# Editing a minibinder against an EthD domain-containing protein

The target is an EthD domain-containing protein from leotiomyceta.

Target sequence: MPSYVTVVYPQGAKFNKDYYKSTHMPLVEAKWKQYGLKSWKVLYLPDDAPYTVEAILEFDNIGEFQTAASSPEAKEVLGDIENFSDKQPVIIAGDVAYSG

Starting binder sequence: SLNDNHIVFRGGHPAYFKLYMALYVAKRQMPPDAFERLFREGEEFIAALKAAAPGLSNKEIFDRAEKMRDKIAEIARRQ

This is the structural model for those sequences.
């Protein structure tokens, strides 16, 4: 059963979109593919939303994401955030309950 | 939170998030009573690391967290 991870960066963050696209997301894919990262997408949100950037990551299951996030490779992925955002994200994850 | 279907991280140093993820991995590998003791130990470690953090570099925070992550994994493996 797939799981989705929602990563949202607060509106008002000093956020480098070019770095995120060209460097951070390729790093996430390279480091976390081995842990069941299936796909990802990034949304740029409107100026009146409470968040400015949203990433949605698809994992095989919640356990695979938890393994990825606790892995040695996670230090590099999570440590890279300071290179593109001056605010930390909110991270929410869950298993798909149903789909249409 | 011990809710397996919800993971919430609201800022703070990413080393703390990594440690909670290690605890959730351990939860699936251990009897509930043993896990509750490990989780309490993990939370106490995180609280102590947060208290020490103003005097530490990012590298030092990650290094201390990695040692605890390895301990969590080893304790869980022995179950």

All structures and changes in binding described here come from computation, not from measurement.

## Helix 1 and the strand pairing

The first mutant has phenylalanine in place of the binder's Met21, a helix 1 residue lying against the target's Gln66, Ala69 and Ser70. It is predicted to bind more weakly, and the starting design remains the template. The mutant cannot be placed reliably on the target; a rigid ring may fit poorly where a flexible chain can adapt.

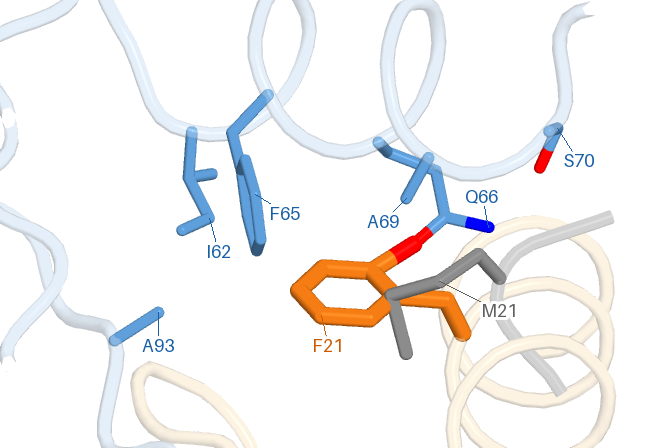
Phenylalanine in place of Met21 near the target's Gln66, Ala69 and Ser70, with the old side chain gray, the new one orange and target residues blue. Each close-up shows one of several predicted models, with close polar atoms joined by dashes; only those that persist from model to model count as bonds in the text.

Two edits come together: valine in place of Ile7 and histidine in place of Phe62. Ile7, on the binder's strand 1, pairs backbones with the target's Ala93 and touches its Ile62, Phe65 and Gln66; Phe62, on helix 3, rests on the target's Lys75 and Gly79. Predicted affinity is lower, so neither is kept. The modelled complex is uncertain, and the two effects cannot be separated.

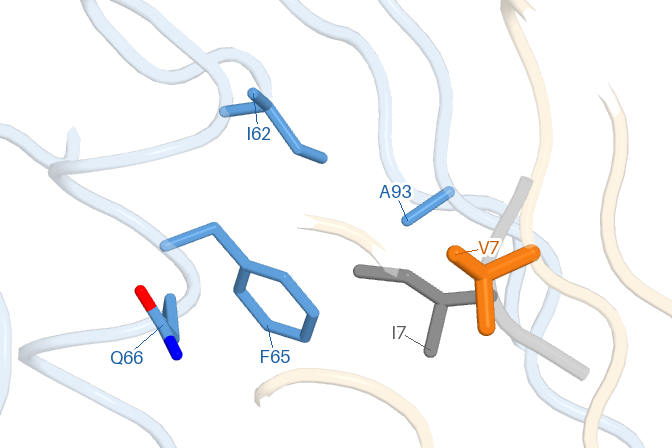
Valine in place of Ile7, with the target's Ile62, Phe65, Gln66 and Ala93.

Next comes alanine in place of Tyr24, which leans from helix 1 onto the target's Gln66. The result is a predicted gain, and this mutant becomes the template. Alanine still reaches Gln66, so the ring appears unnecessary. Removing it may ease crowding, and alanine suits a helix.

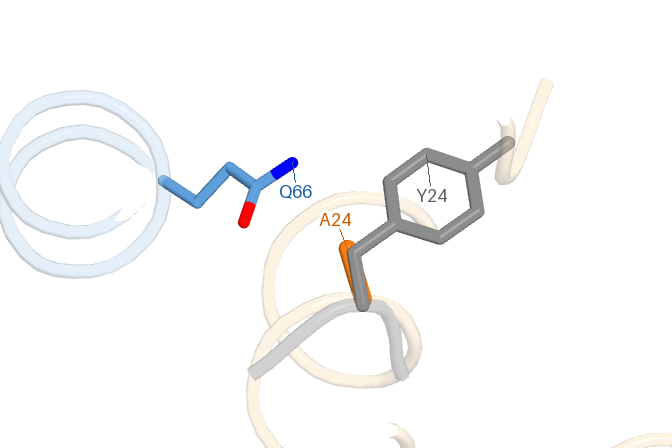
Alanine in place of Tyr24, beside the target's Gln66.

This mutant carries methionine in place of Phe17 and leucine in place of Arg69. Phe17 of helix 1 nestles among the target's Phe65, Ala69, Leu78 and Ile91, while Arg69 of helix 3 hydrogen-bonds to the target's Ser70 backbone and touches its Pro72. The pair is computed to be unfavorable and is dropped. Methionine retains only Leu78 and Ile91, and leucine, unable to make the hydrogen bond, just grazes Ser70. Either loss could be responsible.

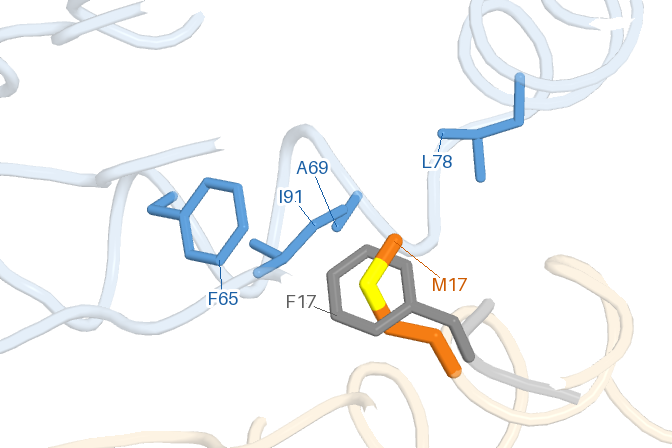
Methionine in place of Phe17, with the target's Phe65, Ala69, Leu78 and Ile91.

Alanine goes in place of Asn5, a binder loop residue that only brushes the target's Ala93, Gly94 and Asp95. Predicted binding is essentially unchanged, and the template stays. Alanine makes the same glancing contacts, suggesting that the amide contributes little.

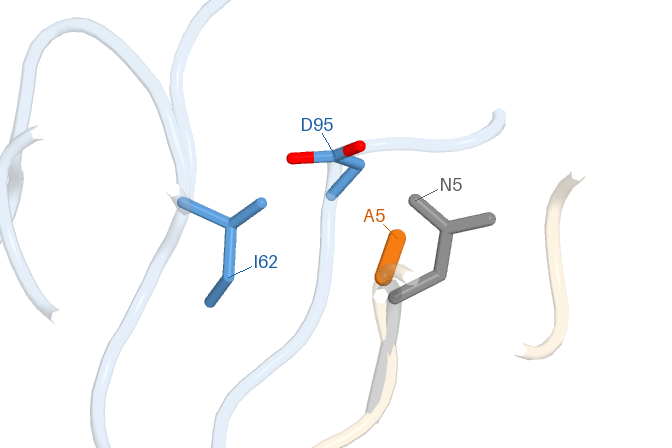
Alanine in place of Asn5, with the target's Ile62 and Asp95.

Arginine in place of Gly11, a loop residue whose backbone hydrogen-bonds to that of the target's Pro89, is combined with histidine in place of Met21, the contact with the target's Gln66, Ala69 and Ser70. The mutant is predicted to bind far worse and is set aside. No dependable complex emerges. The loop may need glycine's backbone freedom, or a polar ring may be a poor substitute for methionine.

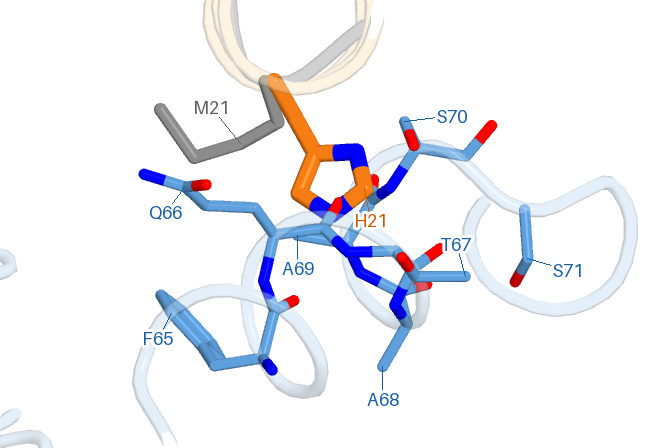
Histidine in place of Met21, laid onto the earlier design's pose near the target's Gln66, Ala69 and Ser70.

Glutamine in place of Met21 now tests that same contact alone. The predicted loss is large, again without a trustworthy binding arrangement, and methionine stays. Glutamine is similar in length but polar. Together with the ring substitutions, this suggests that the position needs a side chain both nonpolar and flexible.

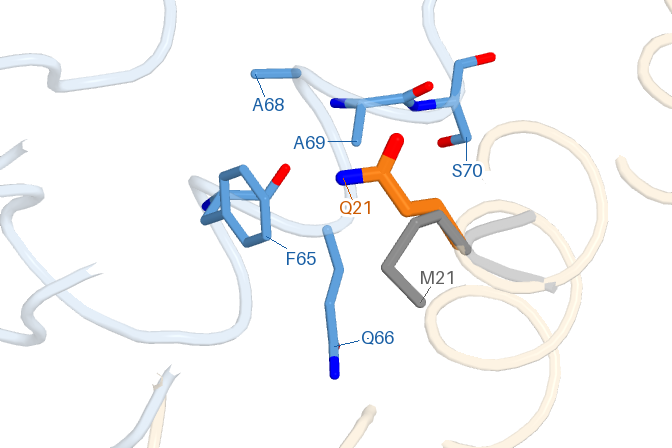
Glutamine in place of Met21, laid onto the earlier design's pose near the target's Gln66, Ala69 and Ser70.

Proline in place of Asp4, a loop residue skimming the target's Ile62 and Gln66, accompanies valine in place of Ile7, the strand residue against the target's Ile62, Phe65, Gln66 and Ala93. This mutant is predicted to bind more tightly and becomes the template. The Pro4 backbone hydrogen-bonds to Gln66, while Val7 gives up Gln66 but keeps its other contacts and the strand pairing. Proline may steady the loop, though neither edit is isolated. Valine's tolerance here casts suspicion on histidine at binder position 62 in the earlier pair.

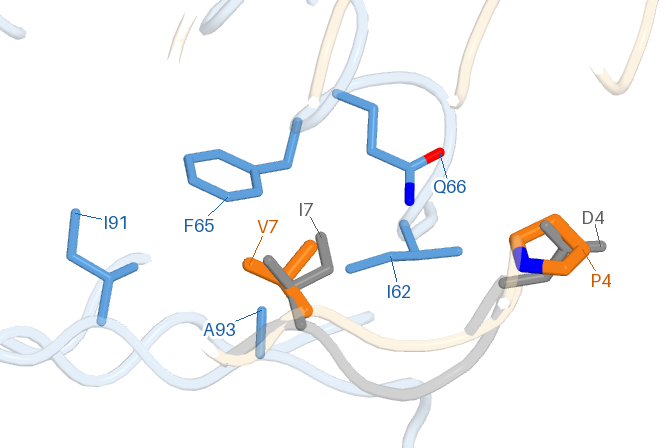
Valine in place of Ile7 and proline in place of Asp4, with the target's Ile62, Phe65, Gln66 and Ala93.

## Around the target's Lys75 and Leu78

Helix 3 receives tyrosine in place of Asn58, which hydrogen-bonds to the target's Glu82, and glutamate in place of Phe62, which covers the target's Lys75, Leu78 and Gly79. The mutant is predicted to bind worse and is discarded. Tyrosine finds no lasting partner; glutamate forms a salt bridge with Lys75 but leaves Leu78 and Gly79. Elsewhere, the binder's Phe9 and Gly12 gain contacts around the target's Gln88, while its Val7, Gly11 and Phe17 lose some of theirs. The new charge pair apparently cannot offset the losses.

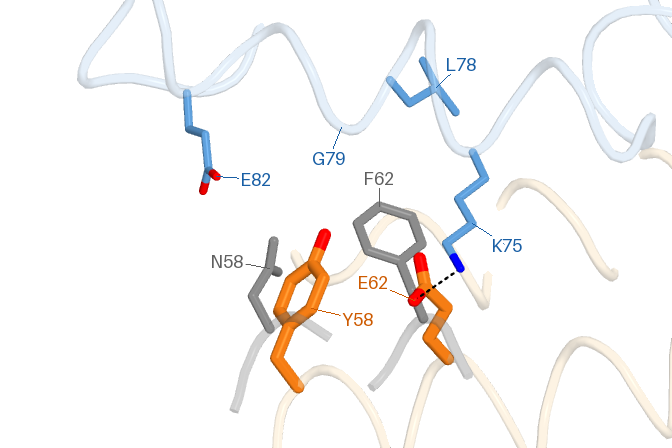
Glutamate in place of Phe62 and tyrosine in place of Asn58, with the target's Lys75, Leu78, Gly79 and Glu82.

Arginine goes in place of Lys18, a helix 1 residue that touches the target's Ser70 and hydrogen-bonds to its Ser71 backbone. Predicted affinity falls, and the edit is not kept. Arginine bonds to the backbone of the target's Ala69, Ser70 and Ser71 and lies against its Lys75, which loses contact with the binder's Phe62. That loss, or the closeness of like charges, may outweigh the added hydrogen bonds.

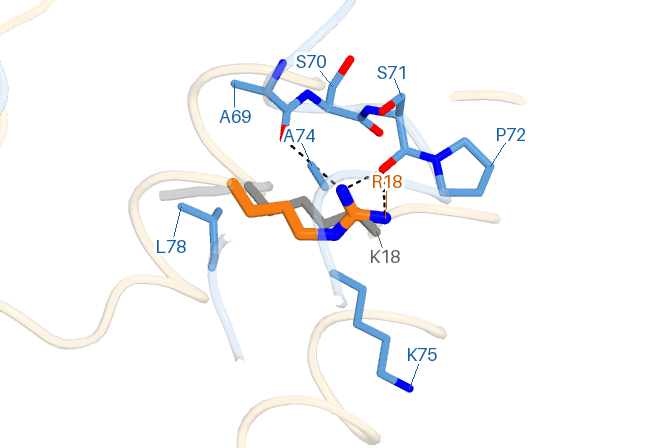
Arginine in place of Lys18, with the target's Ala69, Ser70, Ser71 and Lys75.

Tryptophan in place of Lys18, the partner of the target's Ser70 and Ser71, comes with glutamate in place of Arg10, a strand residue lightly touching the target's Pro89 and Val90. The mutant is predicted to bind much more tightly and is the new template. Trp18 hydrogen-bonds to the backbone of both serines and spreads over the target's Ser70, Ala74, Lys75 and Leu78; Glu10 remains peripheral. The binder's Pro14 trades the target's Leu78 for Ile81, and its Asn58 and Glu66 settle against the target's Glu82 and Lys75, respectively. A broad, uncharged ring with a hydrogen-bond donor plausibly suits this site, but the charge reversal at position 10 may also contribute.

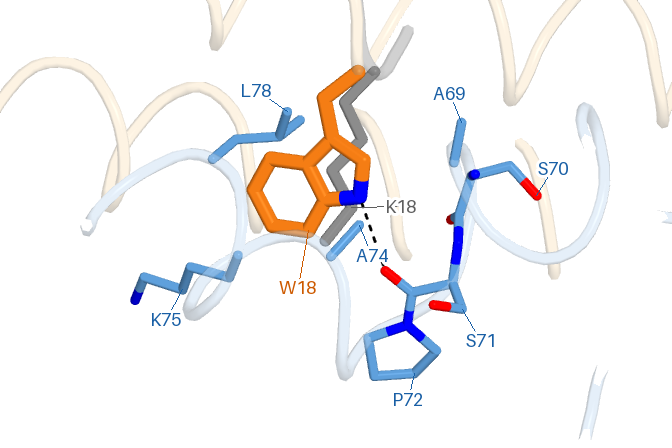
Tryptophan in place of Lys18, with the target's Ser70, Ser71, Ala74, Lys75 and Leu78.

## The outer helices and the loop before strand 1

Valine goes in place of Lys67, a helix 3 residue with no persistent contact to the target. Predicted affinity holds level, and the template is unchanged. Valine also stays clear of the target, which probably explains the indifference.

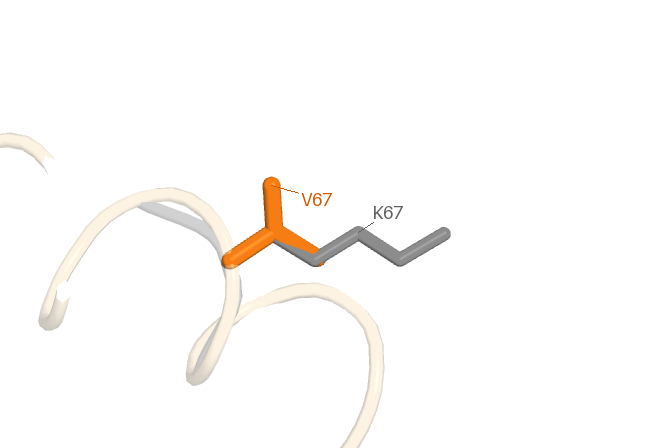
Valine in place of Lys67, with no target residue close enough to be drawn.

Farther along the binder's helix 3, arginine goes in place of Lys71, likewise away from the target. The edit is computed to be neutral and is not adopted. It preserves the charge and creates no contact.

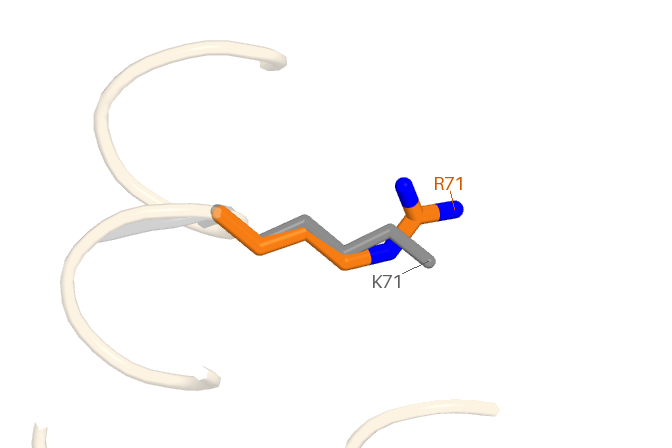
Arginine in place of Lys71, with no target residue near enough to show.

Tyrosine goes in place of His6, a loop residue grazing the target's Ile62, Gln66, Ala93 and Gly94. The mutant is predicted to bind about as well as the template, which stays. Tyrosine only brushes Ala93 and Gly94, so neither ring seems to anchor the binder.

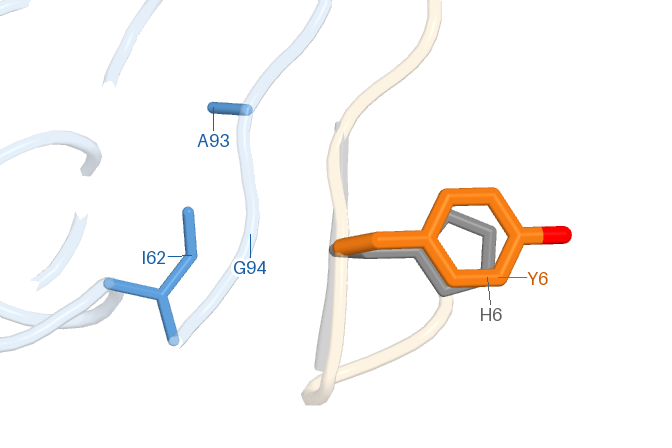
Tyrosine in place of His6, with the target's Ile62, Ala93 and Gly94.

Tyrosine in place of His6 and arginine in place of Lys71 return, joined on helix 2 by tyrosine in place of Phe39 and alanine in place of Gly42. Of the old residues, only His6 reaches the target, and only lightly. Predicted affinity is higher, and all four edits enter the template. Tyr6 skims the target's Ile62, Gln66 and Ala93 while the others stay away, so contacts do not explain the gain. Alanine might stabilize helix 2, but no mutant tests it alone.

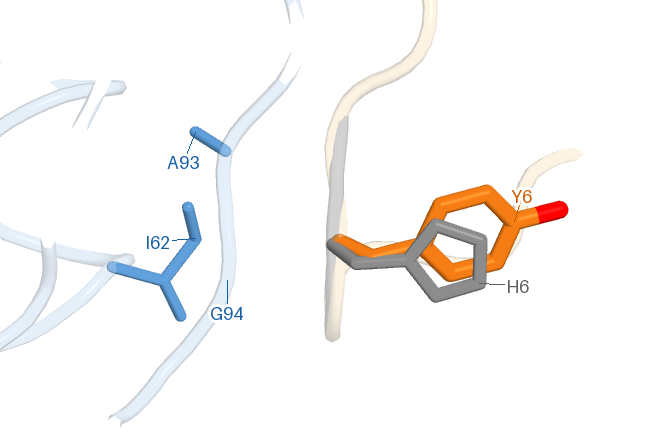
Tyrosine in place of His6 in the combined mutant, with the target's Ile62, Ala93 and Gly94.

## Across the binding face

Leucine goes in place of the binder's Phe17, which sits among the target's Phe65, Ala69, Leu78 and Ile91. There is no clear change in predicted binding, and phenylalanine stays. Leucine keeps only Leu78, so a smaller nonpolar residue seems adequate despite its shorter reach. This hints that losing the binder's Arg69 mattered in the earlier mutant with methionine here.

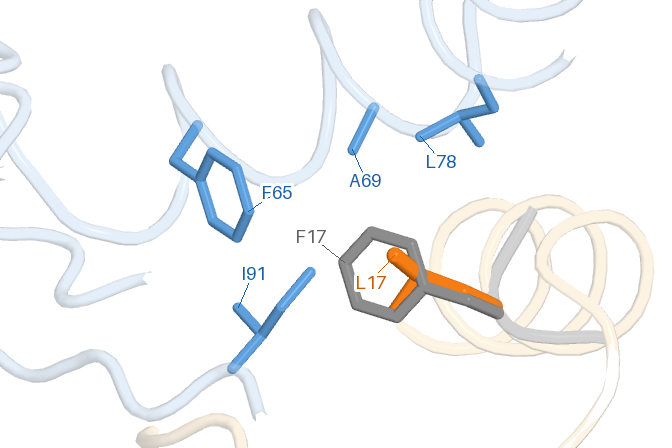
Leucine in place of Phe17, with the target's Phe65, Ala69, Leu78 and Ile91.

This mutant has aspartate in place of both Tyr6 and Phe9, tyrosine in place of Trp18, and valine in place of Ala24. On the target, Tyr6 skims the area around Ala93, Phe9 pairs backbones with Ile91, Trp18 spans Ser70, Ser71, Lys75 and Leu78, and Ala24 touches Gln66. Predicted affinity is far lower, and the edits are dropped. Both aspartates disengage, and the binder's Val7 loses the target's Phe65. Tyr18 keeps similar packing and the Ser71 hydrogen bond but not the one to Ser70; Val24 still meets Gln66. Aspartate favors strands poorly, making disrupted pairing a likely but unproven cause.

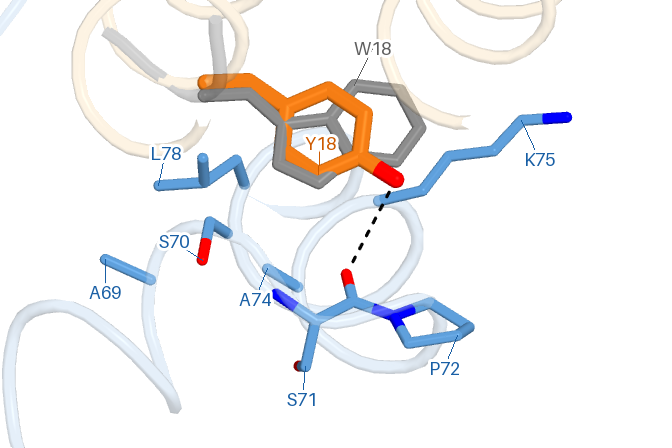
Tyrosine in place of Trp18, with the target's Ser70, Ser71, Ala74, Lys75 and Leu78.

Tryptophan in place of Tyr6 and proline in place of Val7 are combined with glutamate in place of Phe62 and lysine in place of Glu66. Tyr6 is peripheral, Val7 pairs with the target's Ala93, and the binder's Phe62 and Glu66 both meet the target's Lys75, the latter through a salt bridge. The combination is computed to be strongly unfavorable and is not retained. Its placement on the target is unresolved. Proline lacks the backbone NH used in strand pairing, lysine could repel Lys75, and glutamate removes a nonpolar surface; any of these may contribute.

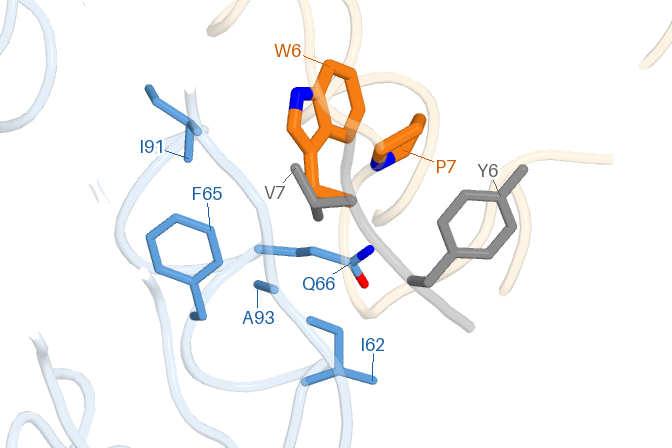
Proline in place of Val7 and tryptophan in place of Tyr6, laid onto the earlier design's pose near the target's Phe65, Gln66 and Ala93.

Glutamate in place of Tyr6 comes with leucine in place of Phe17, alanine in place of Asn58 and aspartate in place of Glu66. On the target, these positions respectively graze the Ala93 area, fill the patch around Phe65 and Leu78, hydrogen-bond to Glu82 and form a salt bridge with Lys75. The predicted loss is large, and the template stands. Glu6 just reaches Ala93, Leu17 holds only Leu78, Ala58 loses the hydrogen bond, and Asp66 keeps the salt bridge without the packing. The binder's Pro14 also leaves the target's Ile81. Since leucine alone is tolerated, the other edits or their accumulated losses are probably responsible.

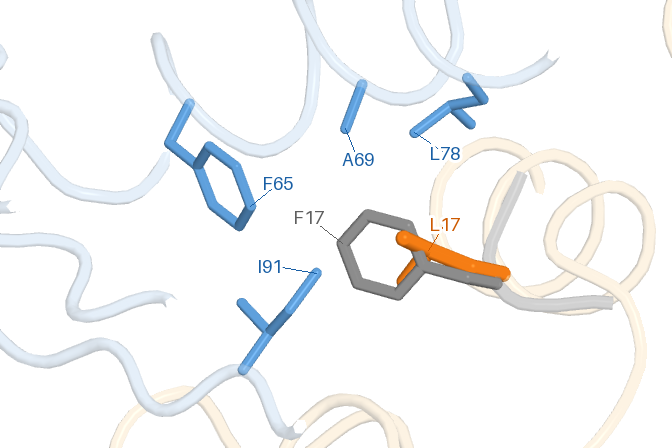
Leucine in place of Phe17 in the combined mutant, with the target's Phe65, Ala69, Leu78 and Ile91.

## What the predictions favor

The best design overall is the mutant that adds Tyr6, Tyr39, Ala42 and Arg71 to the already retained Pro4, Val7, Glu10, Trp18 and Ala24. It is predicted to bind far more tightly than the starting design, with a confidently modelled interface.

Final binder sequence: SLNPNYVVFEGGHPAYFWLYMALAVAKRQMPPDAFERLYREAEEFIAALKAAAPGLSNKEIFDRAEKMRDRIAEIARRQ

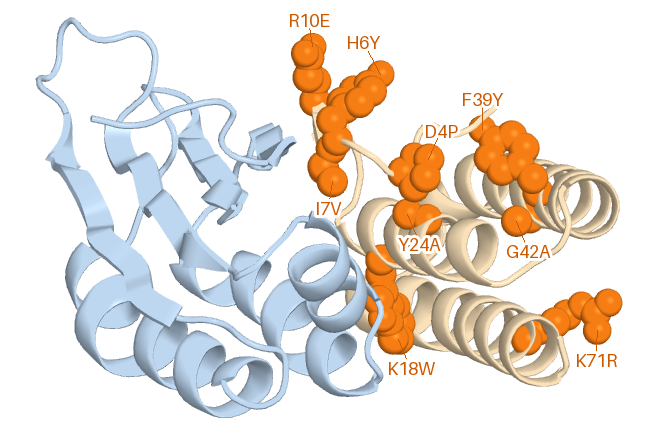
The final complex, with the target pale blue, the binder pale orange and side chains that differ from the start as orange spheres.

The predictions favor a binder strand that pairs with the target's Ile91 and Ala93, here through Phe9 and Val7. On helix 1, they favor a nonpolar residue at position 17, flexible methionine at 21, and small alanine over tyrosine at 24. The target's Gln66 is surrounded by the binder's Met21, Ala24 and Val25 and hydrogen-bonded by its Pro4 and Arg28. Tryptophan at binder position 18, introduced with Glu10, supplies both backbone hydrogen bonds and broad packing near the target's Lys75 and Leu78.

On the binder's helix 3, the favored arrangement keeps Asn58 bonded to the target's Glu82, aromatic Phe62 over its Leu78 and Gly79, acidic Asp63 and Glu66 beside its Lys75, and Arg69 at its Ser70 backbone. Binder positions 5, 6, 67 and 71 tolerate the single edits tried.

The clearest things to avoid are phenylalanine or glutamine at binder position 21 and arginine at 18. Combined edits also argue, less directly, against proline or aspartate in the pairing strand, polar replacements for Phe62, and a positive charge facing the target's Lys75.